Changing a nanobody against a DUF2007 domain-containing protein

The target, from Candidatus Aenigmatarchaeota archaeon: MDAVFFIKKERYENIKNMLLSDDMVSRQSLDFRDNKVLGMENEGYYLKISGSKESIEKARKIIGSSGKELIGKEKELILKKINEQENDAVAGFGNIFG

The starting nanobody, numbered sequentially along the chain: EVQLVESGGGLVQAGGSLGLSCSASGLTLSDGTNGWYRQAPGKQREFVARILSGGKTYYADTVKGRFTISRDNAKNTVYLQMNSLKPEDTAVYYCSSLGQDASQYWGQGTLVTVSS

A model of the two together, with the target as the first chain:
Amino acid sequence: MDAVFFIKKERYENIKNMLLSDDMVSRQSLDFRDNKVLGMENEGYYLKISGSKESIEKARKIIGSSGKELIGKEKELILKKINEQENDAVAGFGNIFG
Amino acid sequence: EVQLVESGGGLVQAGGSLGLSCSASGLTLSDGTNGWYRQAPGKQREFVARILSGGKTYYADTVKGRFTISRDNAKNTVYLQMNSLKPEDTAVYYCSSLGQDASQYWGQGTLVTVSS
Repeated sequence: MDAVFFIKKERYENIKNMLLSDDMVSRQSLDFRDNKVLGMENEGYYLKISGSKESIEKARKIIGSSGKELIGKEKELILKKINEQENDAVAGFGNIFG
Repeated sequence: EVQLVESGGGLVQAGGSLGLSCSASGLTLSDGTNGWYRQAPGKQREFVARILSGGKTYYADTVKGRFTISRDNAKNTVYLQMNSLKPEDTAVYYCSSLGQDASQYWGQGTLVTVSS
């Protein structure tokens, strides 16, 4: 499962450290992106978490009112931007996978 | 300027072992969280392993027991020892670092190919 959160700028360092040190959440894929790196104007950060339903729920609880979970088109936009950056990197390796 | 440079990728037979390293410049790896991710063509980039500033480690279920992440603070280098390799481990492996600044840094990647 994938989930995308926005995290308020002023809460980011505390939330980041709590997520990274949580035994359940830190075993999952965590991708933190500054809004500016993704071309977004709002102050703050995005987190993409890929993992179990339970880990995502734990992350949701940790974030709480320090951010919000993105859904629908807003979620898909952020996922698209992240995927484009990652796929461009892999494409640079060409046909080496045969 | 921050640079992460992976090395150690190559072709290996199934059941074999391979060690990757990631040398850092422009930041101190032990001040932050470091990790390895991998991506095969047409797949999402997936988490492999993480080591926190305090040295605690985490692994994806798919590699737990086969892969070991470690860090040499004196060399400012993070490692991934991969044992019991399987064809499904074939991917470009990326080093990452998440320090005090806002975004993760990524290396250029190193290709690991596991043949049957």

The site covered a target strand around Q28 to D34, helical residues including Y12, E13, K16 and L20, and the loop at D23. A further stretch, E86 to F97, faced the nanobody framework. All structures and binding effects here were computed, so however plausible, they remain predictions.

Predicted affinity following Y58H turned out lower. In CDR2, the tyrosine had rested against target D23, S26 and R27, and the histidine variant could not be placed reliably. A smaller, more polar ring may have covered that patch less well.

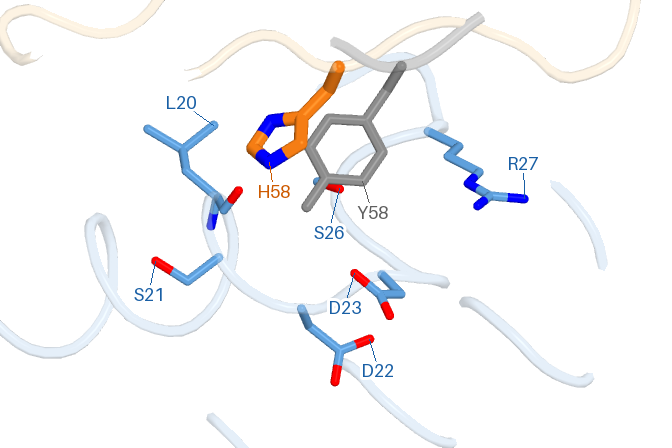
Y58H near target D23, S26 and R27, with the old side chain in gray, the new one in orange and target residues in blue. Throughout, dashed lines are the polar contacts of just the one model drawn; the discussion ignores those that don't recur across predictions.

What R50V produced was much weaker predicted binding. This CDR2 arginine had lain along target L20 and L30 and hydrogen-bonded to the backbone of S26 and Q28. The variant's placement was uncertain, but valine has neither the reach nor the side-chain donors for that job.

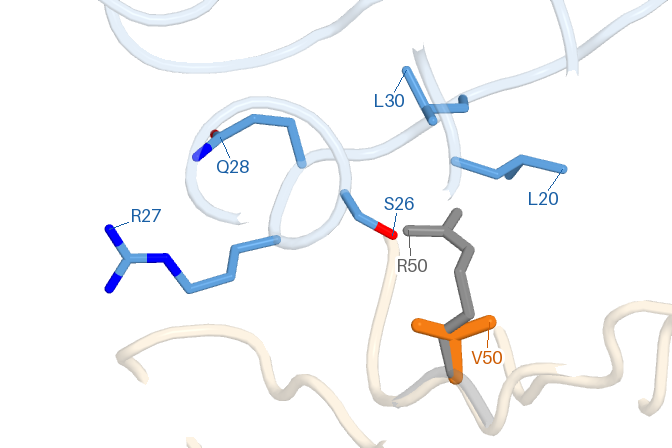
R50V overlaid on the earlier pose, near target L20, S26, Q28 and L30.

The binder bearing Q100P was predicted to stick better than the baseline. The CDR3 glutamine had only grazed target E13 and K16, whereas the proline made a backbone hydrogen bond to K16. Its ring may have steadied the loop in a useful shape. Q100P was carried forward.

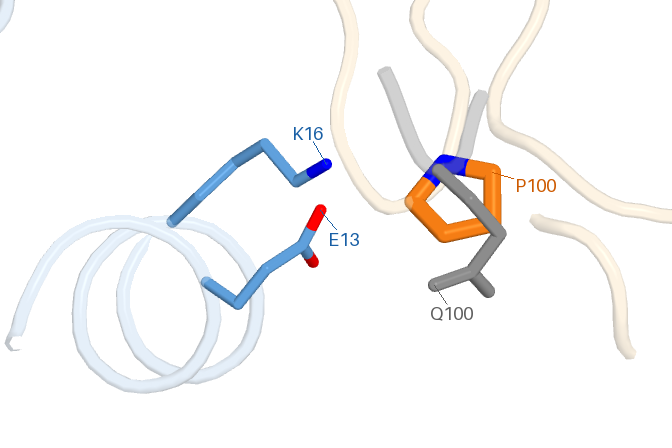
Q100P beside target E13 and K16.

Following Y58W, the target was expected to be bound far worse. In the new baseline, Y58 also hydrogen-bonded to target D23 and the S21 backbone. Tryptophan gave no trustworthy model, perhaps because its double ring was too bulky for the space.

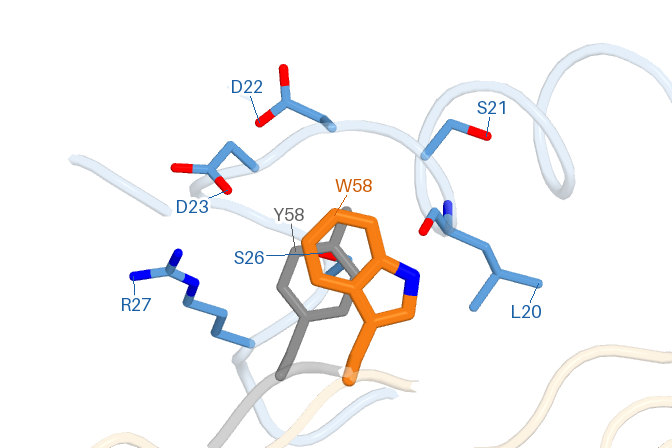
Y58W near target S21, D23, S26 and R27.

R50Q/Y58L/L98N/A102L, compared with the baseline, produced much looser predicted binding and no dependable structure. Besides replacing both CDR2 residues already tested, it put a polar group where L98 had met target K16 and F32, and enlarged A102, whose backbone bonded to target Y12. No single change could be blamed.

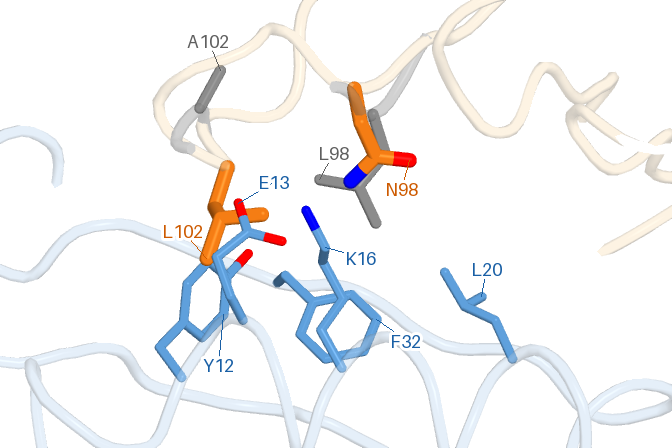
A102L and L98N overlaid on the earlier pose, near target Y12, K16 and F32.

Computed affinity following Q104E turned out far lower. The CDR3 glutamine had hydrogen-bonded to the backbone of target F32, and the variant's pose was unresolved. Glutamate keeps the size but trades an amide for a negative charge, which plausibly sat badly near target D31.

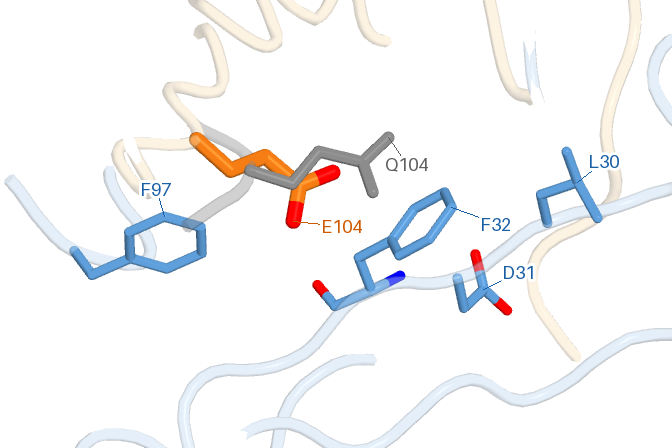
Q104E near target L30, D31 and F32.

What R50W produced was much weaker predicted binding, without a convincing pose. Tryptophan offered plenty of hydrophobic surface for target L20 and L30, but its rigid ring probably could not mimic a flexible arginine reaching the S26 and Q28 backbone.

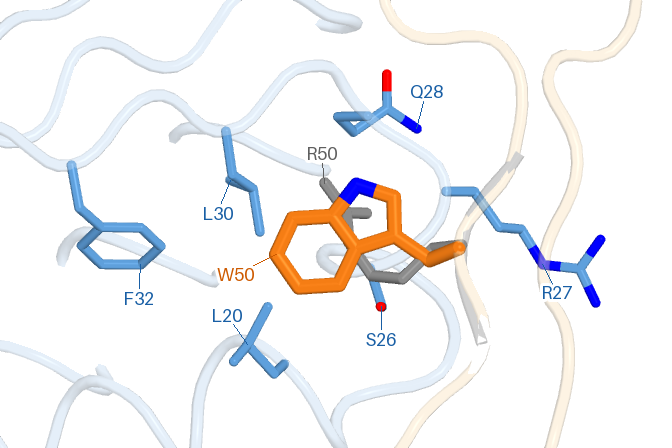
R50W overlaid on the earlier pose, near target L20, S26, Q28 and L30.

The binder bearing T33R/L52H/L98M/S103M was predicted to stick far worse. T33 in CDR1 and L52 in CDR2 had both touched target L20, L98 had met K16 and F32, and S103 had bonded to the D34 backbone. Bulk and polarity around L20 might have hurt, but four changes and an unreliable model left the cause open.

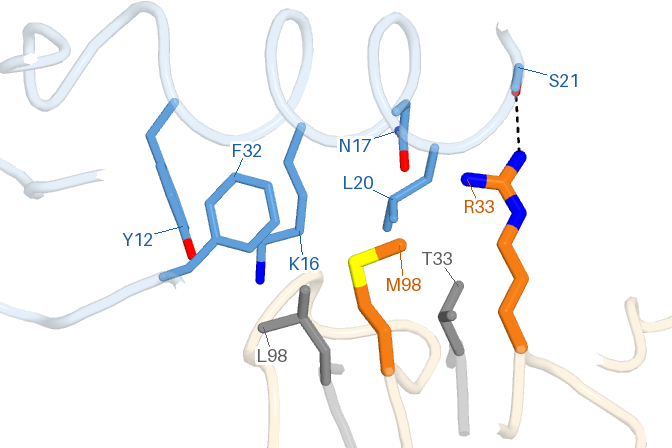
L98M and T33R near target K16, L20 and F32.

Following R50P/Y58H/G99L/S103G, the target was expected to be bound far worse, and the complex could not be modelled with confidence. The set replaced the CDR2 arginine and tyrosine along with two CDR3 residues that had hydrogen-bonded to target K16 and D34. Earlier losses at 50 and 58 made those the suspects, though nothing here separated the four.

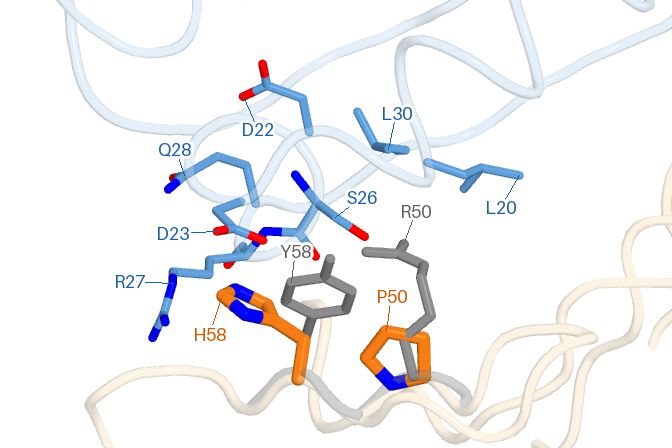
Y58H and R50P overlaid on the earlier pose, near target L20, D23, S26 and R27.

S103G alone, compared with the baseline, produced much tighter predicted binding. The serine's bond to the target D34 backbone disappeared, and glycine only skimmed Y12, F32, D34 and Y45. Elsewhere, binder P100 lost its bond to K16, while R50 gained one to S26, and framework Q39 and T90 reached target E86 and F97. Glycine may have relieved crowding or backbone strain, letting the whole nanobody settle. S103G was kept, and showed how a helpful change can be hidden in a losing set.

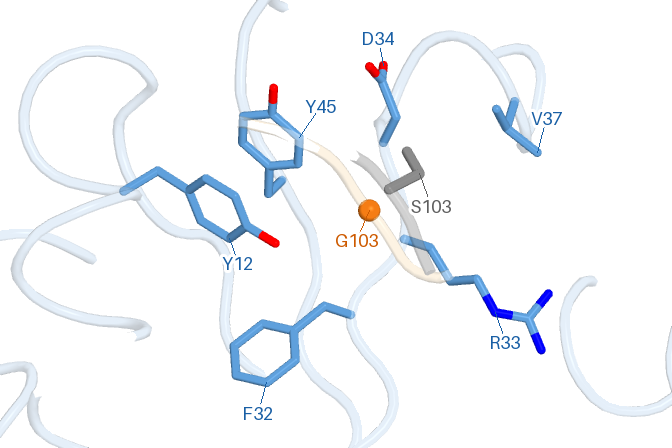
S103G near target Y12, F32, D34 and Y45.

Predicted affinity following D101Y turned out about the same. Tyrosine removed a negative charge close to target E13 and retained the backbone bonds to E13 and Y45, while binder Y37 lost contact with target S29. This CDR3 position seemed to work mainly through its backbone, and the baseline stayed.

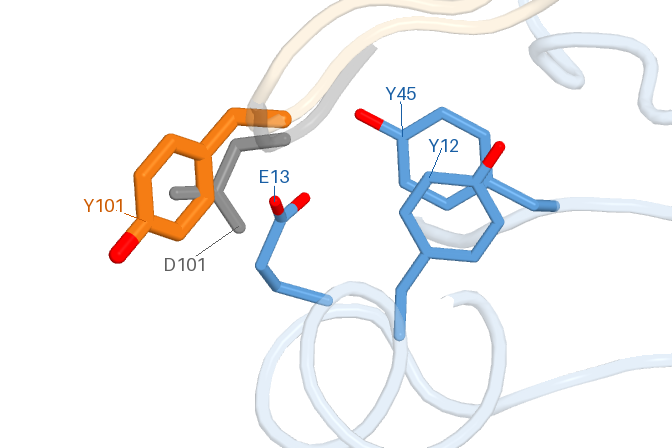
D101Y near target E13 and Y45.

What L98I produced was essentially unaltered predicted binding. Leucine by now touched target L20 and F32, and isoleucine added K16, while binder L111 lost contact with target F97. Either hydrophobic shape apparently suited the patch, and the change was not kept.

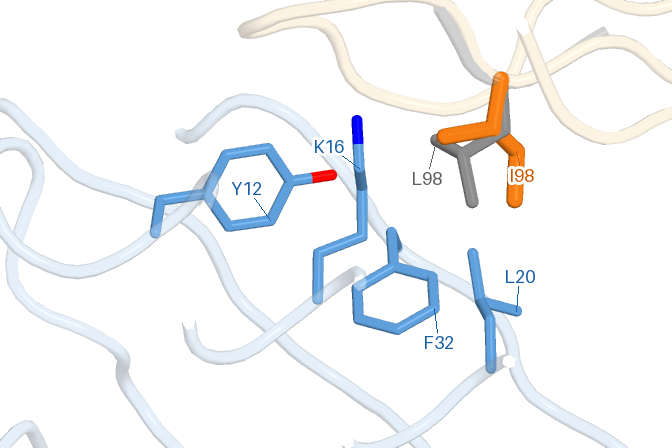
L98I near target K16, L20 and F32.

The binder bearing Q104W was predicted to stick far worse. The glutamine had been bonding to the backbone of target L30 and F32, including a main-chain pairing with F32. No reliable pose emerged, but a broad ring could have kept the two backbones apart.

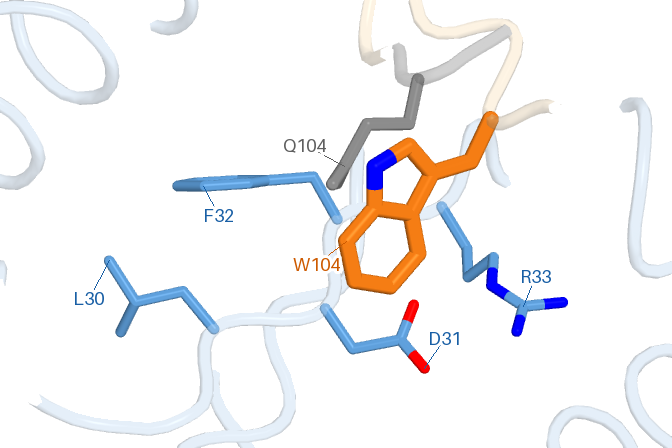
Q104W near target L30, D31 and F32.

Following Y58F, the target was expected to be bound about as well as before. Phenylalanine gave up the hydrogen bonds to target S21 and D23 but lay against S21, S26 and R27, and binder T90 lost contact with target F97. Set beside histidine and tryptophan, this suggested that the six-membered ring mattered more than the hydroxyl. The baseline kept tyrosine.

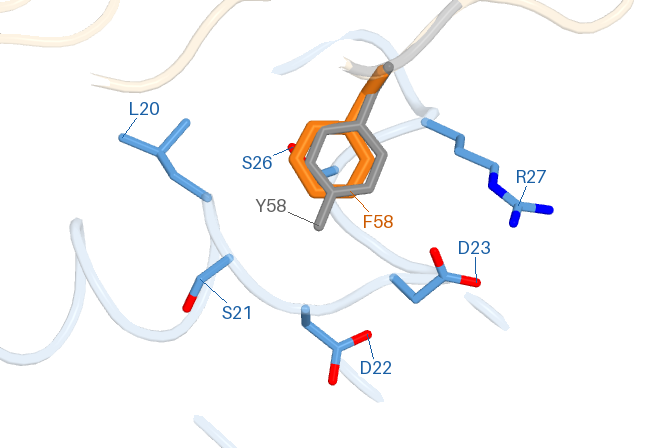
Y58F near target S21, D23, S26 and R27.

L98I/G99P/D101E/Q104M, compared with the baseline, produced tighter predicted binding. I98 added contact with target K16, P99 preserved the backbone bond to K16, and E101 kept those to E13 and Y45, still close to E13's like charge. M104 exchanged the glutamine's side-chain bonds for contact with D31 and F32 while maintaining the main-chain pairing. Binder R50 lost its bond to Q28. A stiffer loop or the methionine's fit could have helped, but only L98I had been tried alone, to little effect, so credit belonged to the set. All four were carried forward.

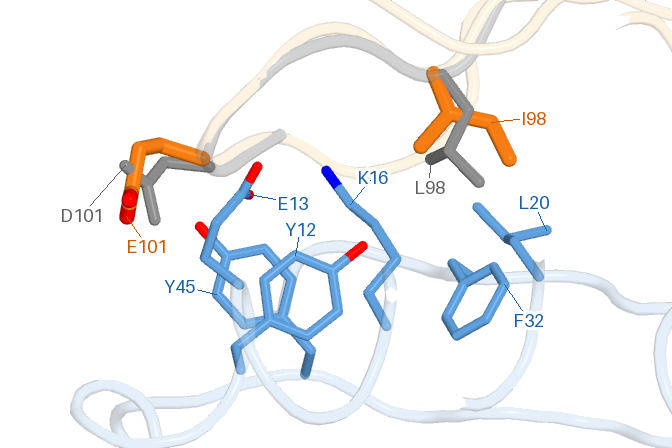
D101E and L98I near target E13, K16, L20, F32 and Y45.

Computed affinity following R50P turned out far lower. The arginine had still spanned target L20 and L30 and bonded to both the backbone and side chain of S26. The variant's pose was uncertain, but proline could supply none of that reach and might also have distorted the nanobody's strand.

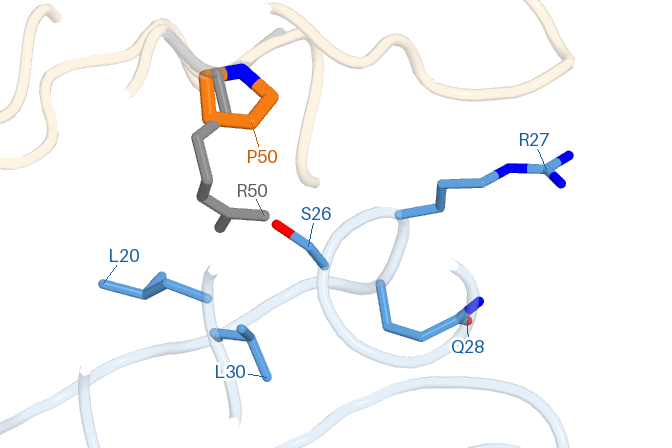
R50P overlaid on the earlier pose, near target L20, S26 and L30.

What Y58F produced on this baseline was roughly unaltered predicted binding. The ring touched target S21, D23, S26 and R27 without the hydroxyl's bonds, and binder V92 lost contact with target F97. The hydroxyl again looked dispensable, though tyrosine stayed.

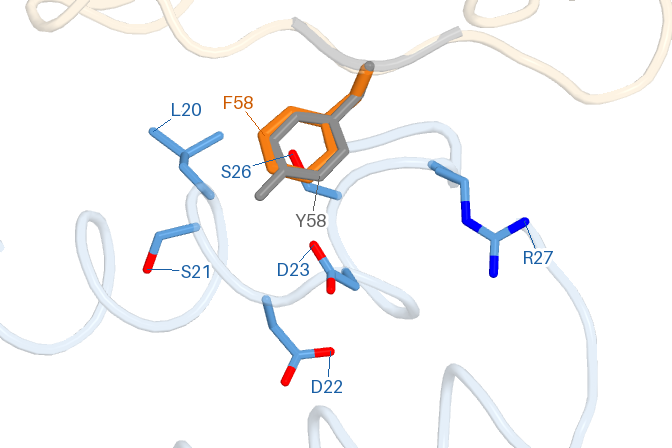
Y58F near target S21, D23, S26 and R27.

The binder bearing E101Q was predicted to stick about as well as the baseline. Glutamine removed the like charge near target E13 and held the backbone bonds to E13 and Y45, while binder V92 lost contact with target F97. As with D101Y, neutralizing this position brought no clear benefit, and the change was not kept.

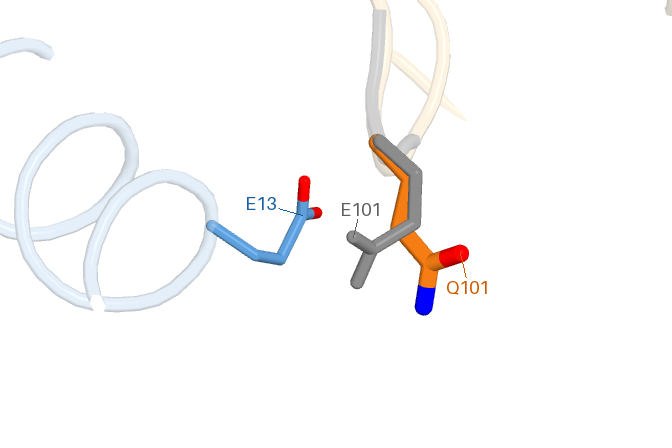
E101Q beside target E13.

The best design carried L98I/G99P/Q100P/D101E/S103G/Q104M, all in CDR3. It had a confidently modelled interface and was predicted to bind far better than the start.

Its sequence was: EVQLVESGGGLVQAGGSLGLSCSASGLTLSDGTNGWYRQAPGKQREFVARILSGGKTYYADTVKGRFTISRDNAKNTVYLQMNSLKPEDTAVYYCSSIPPEAGMYWGQGTLVTVSS

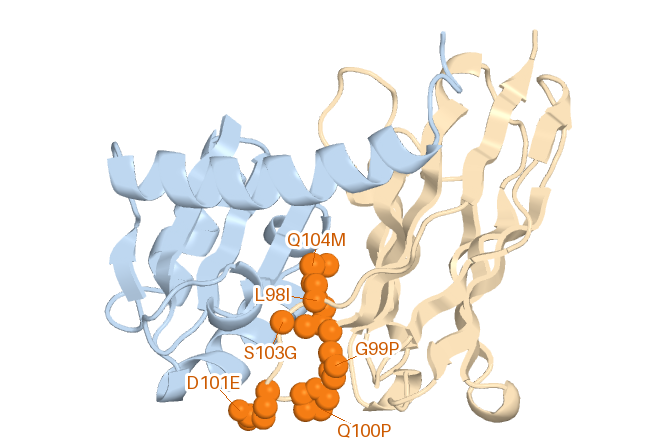
The final complex, with the target in pale blue, the binder in pale orange and side chains that differ from the start as orange spheres.

For this target, the predictions favored arginine at binder position 50, reaching across target L20 and L30 to S26, and tyrosine or phenylalanine at 58, against D23, S26 and R27. In CDR3 they favored leucine or isoleucine at 98, proline at 100, glycine at 103, and a slender, uncharged glutamine or methionine at 104, paired with the target's F32 backbone. Proline at 99 was supported only as part of a set, and 101 accepted acidic, amide and aromatic side chains.

The model also relied on contacts never tested singly. Binder T33 and L52 met target L20, K56 and D61 formed salt bridges with D23 and R27, Y37 and F47 lay along the strand, and framework residues including V92, Y94 and L111 covered the hydrophobic stretch from A89 to F97. The changes to avoid, on these predictions, were replacing R50, putting histidine or tryptophan at 58, and putting glutamate or tryptophan at 104.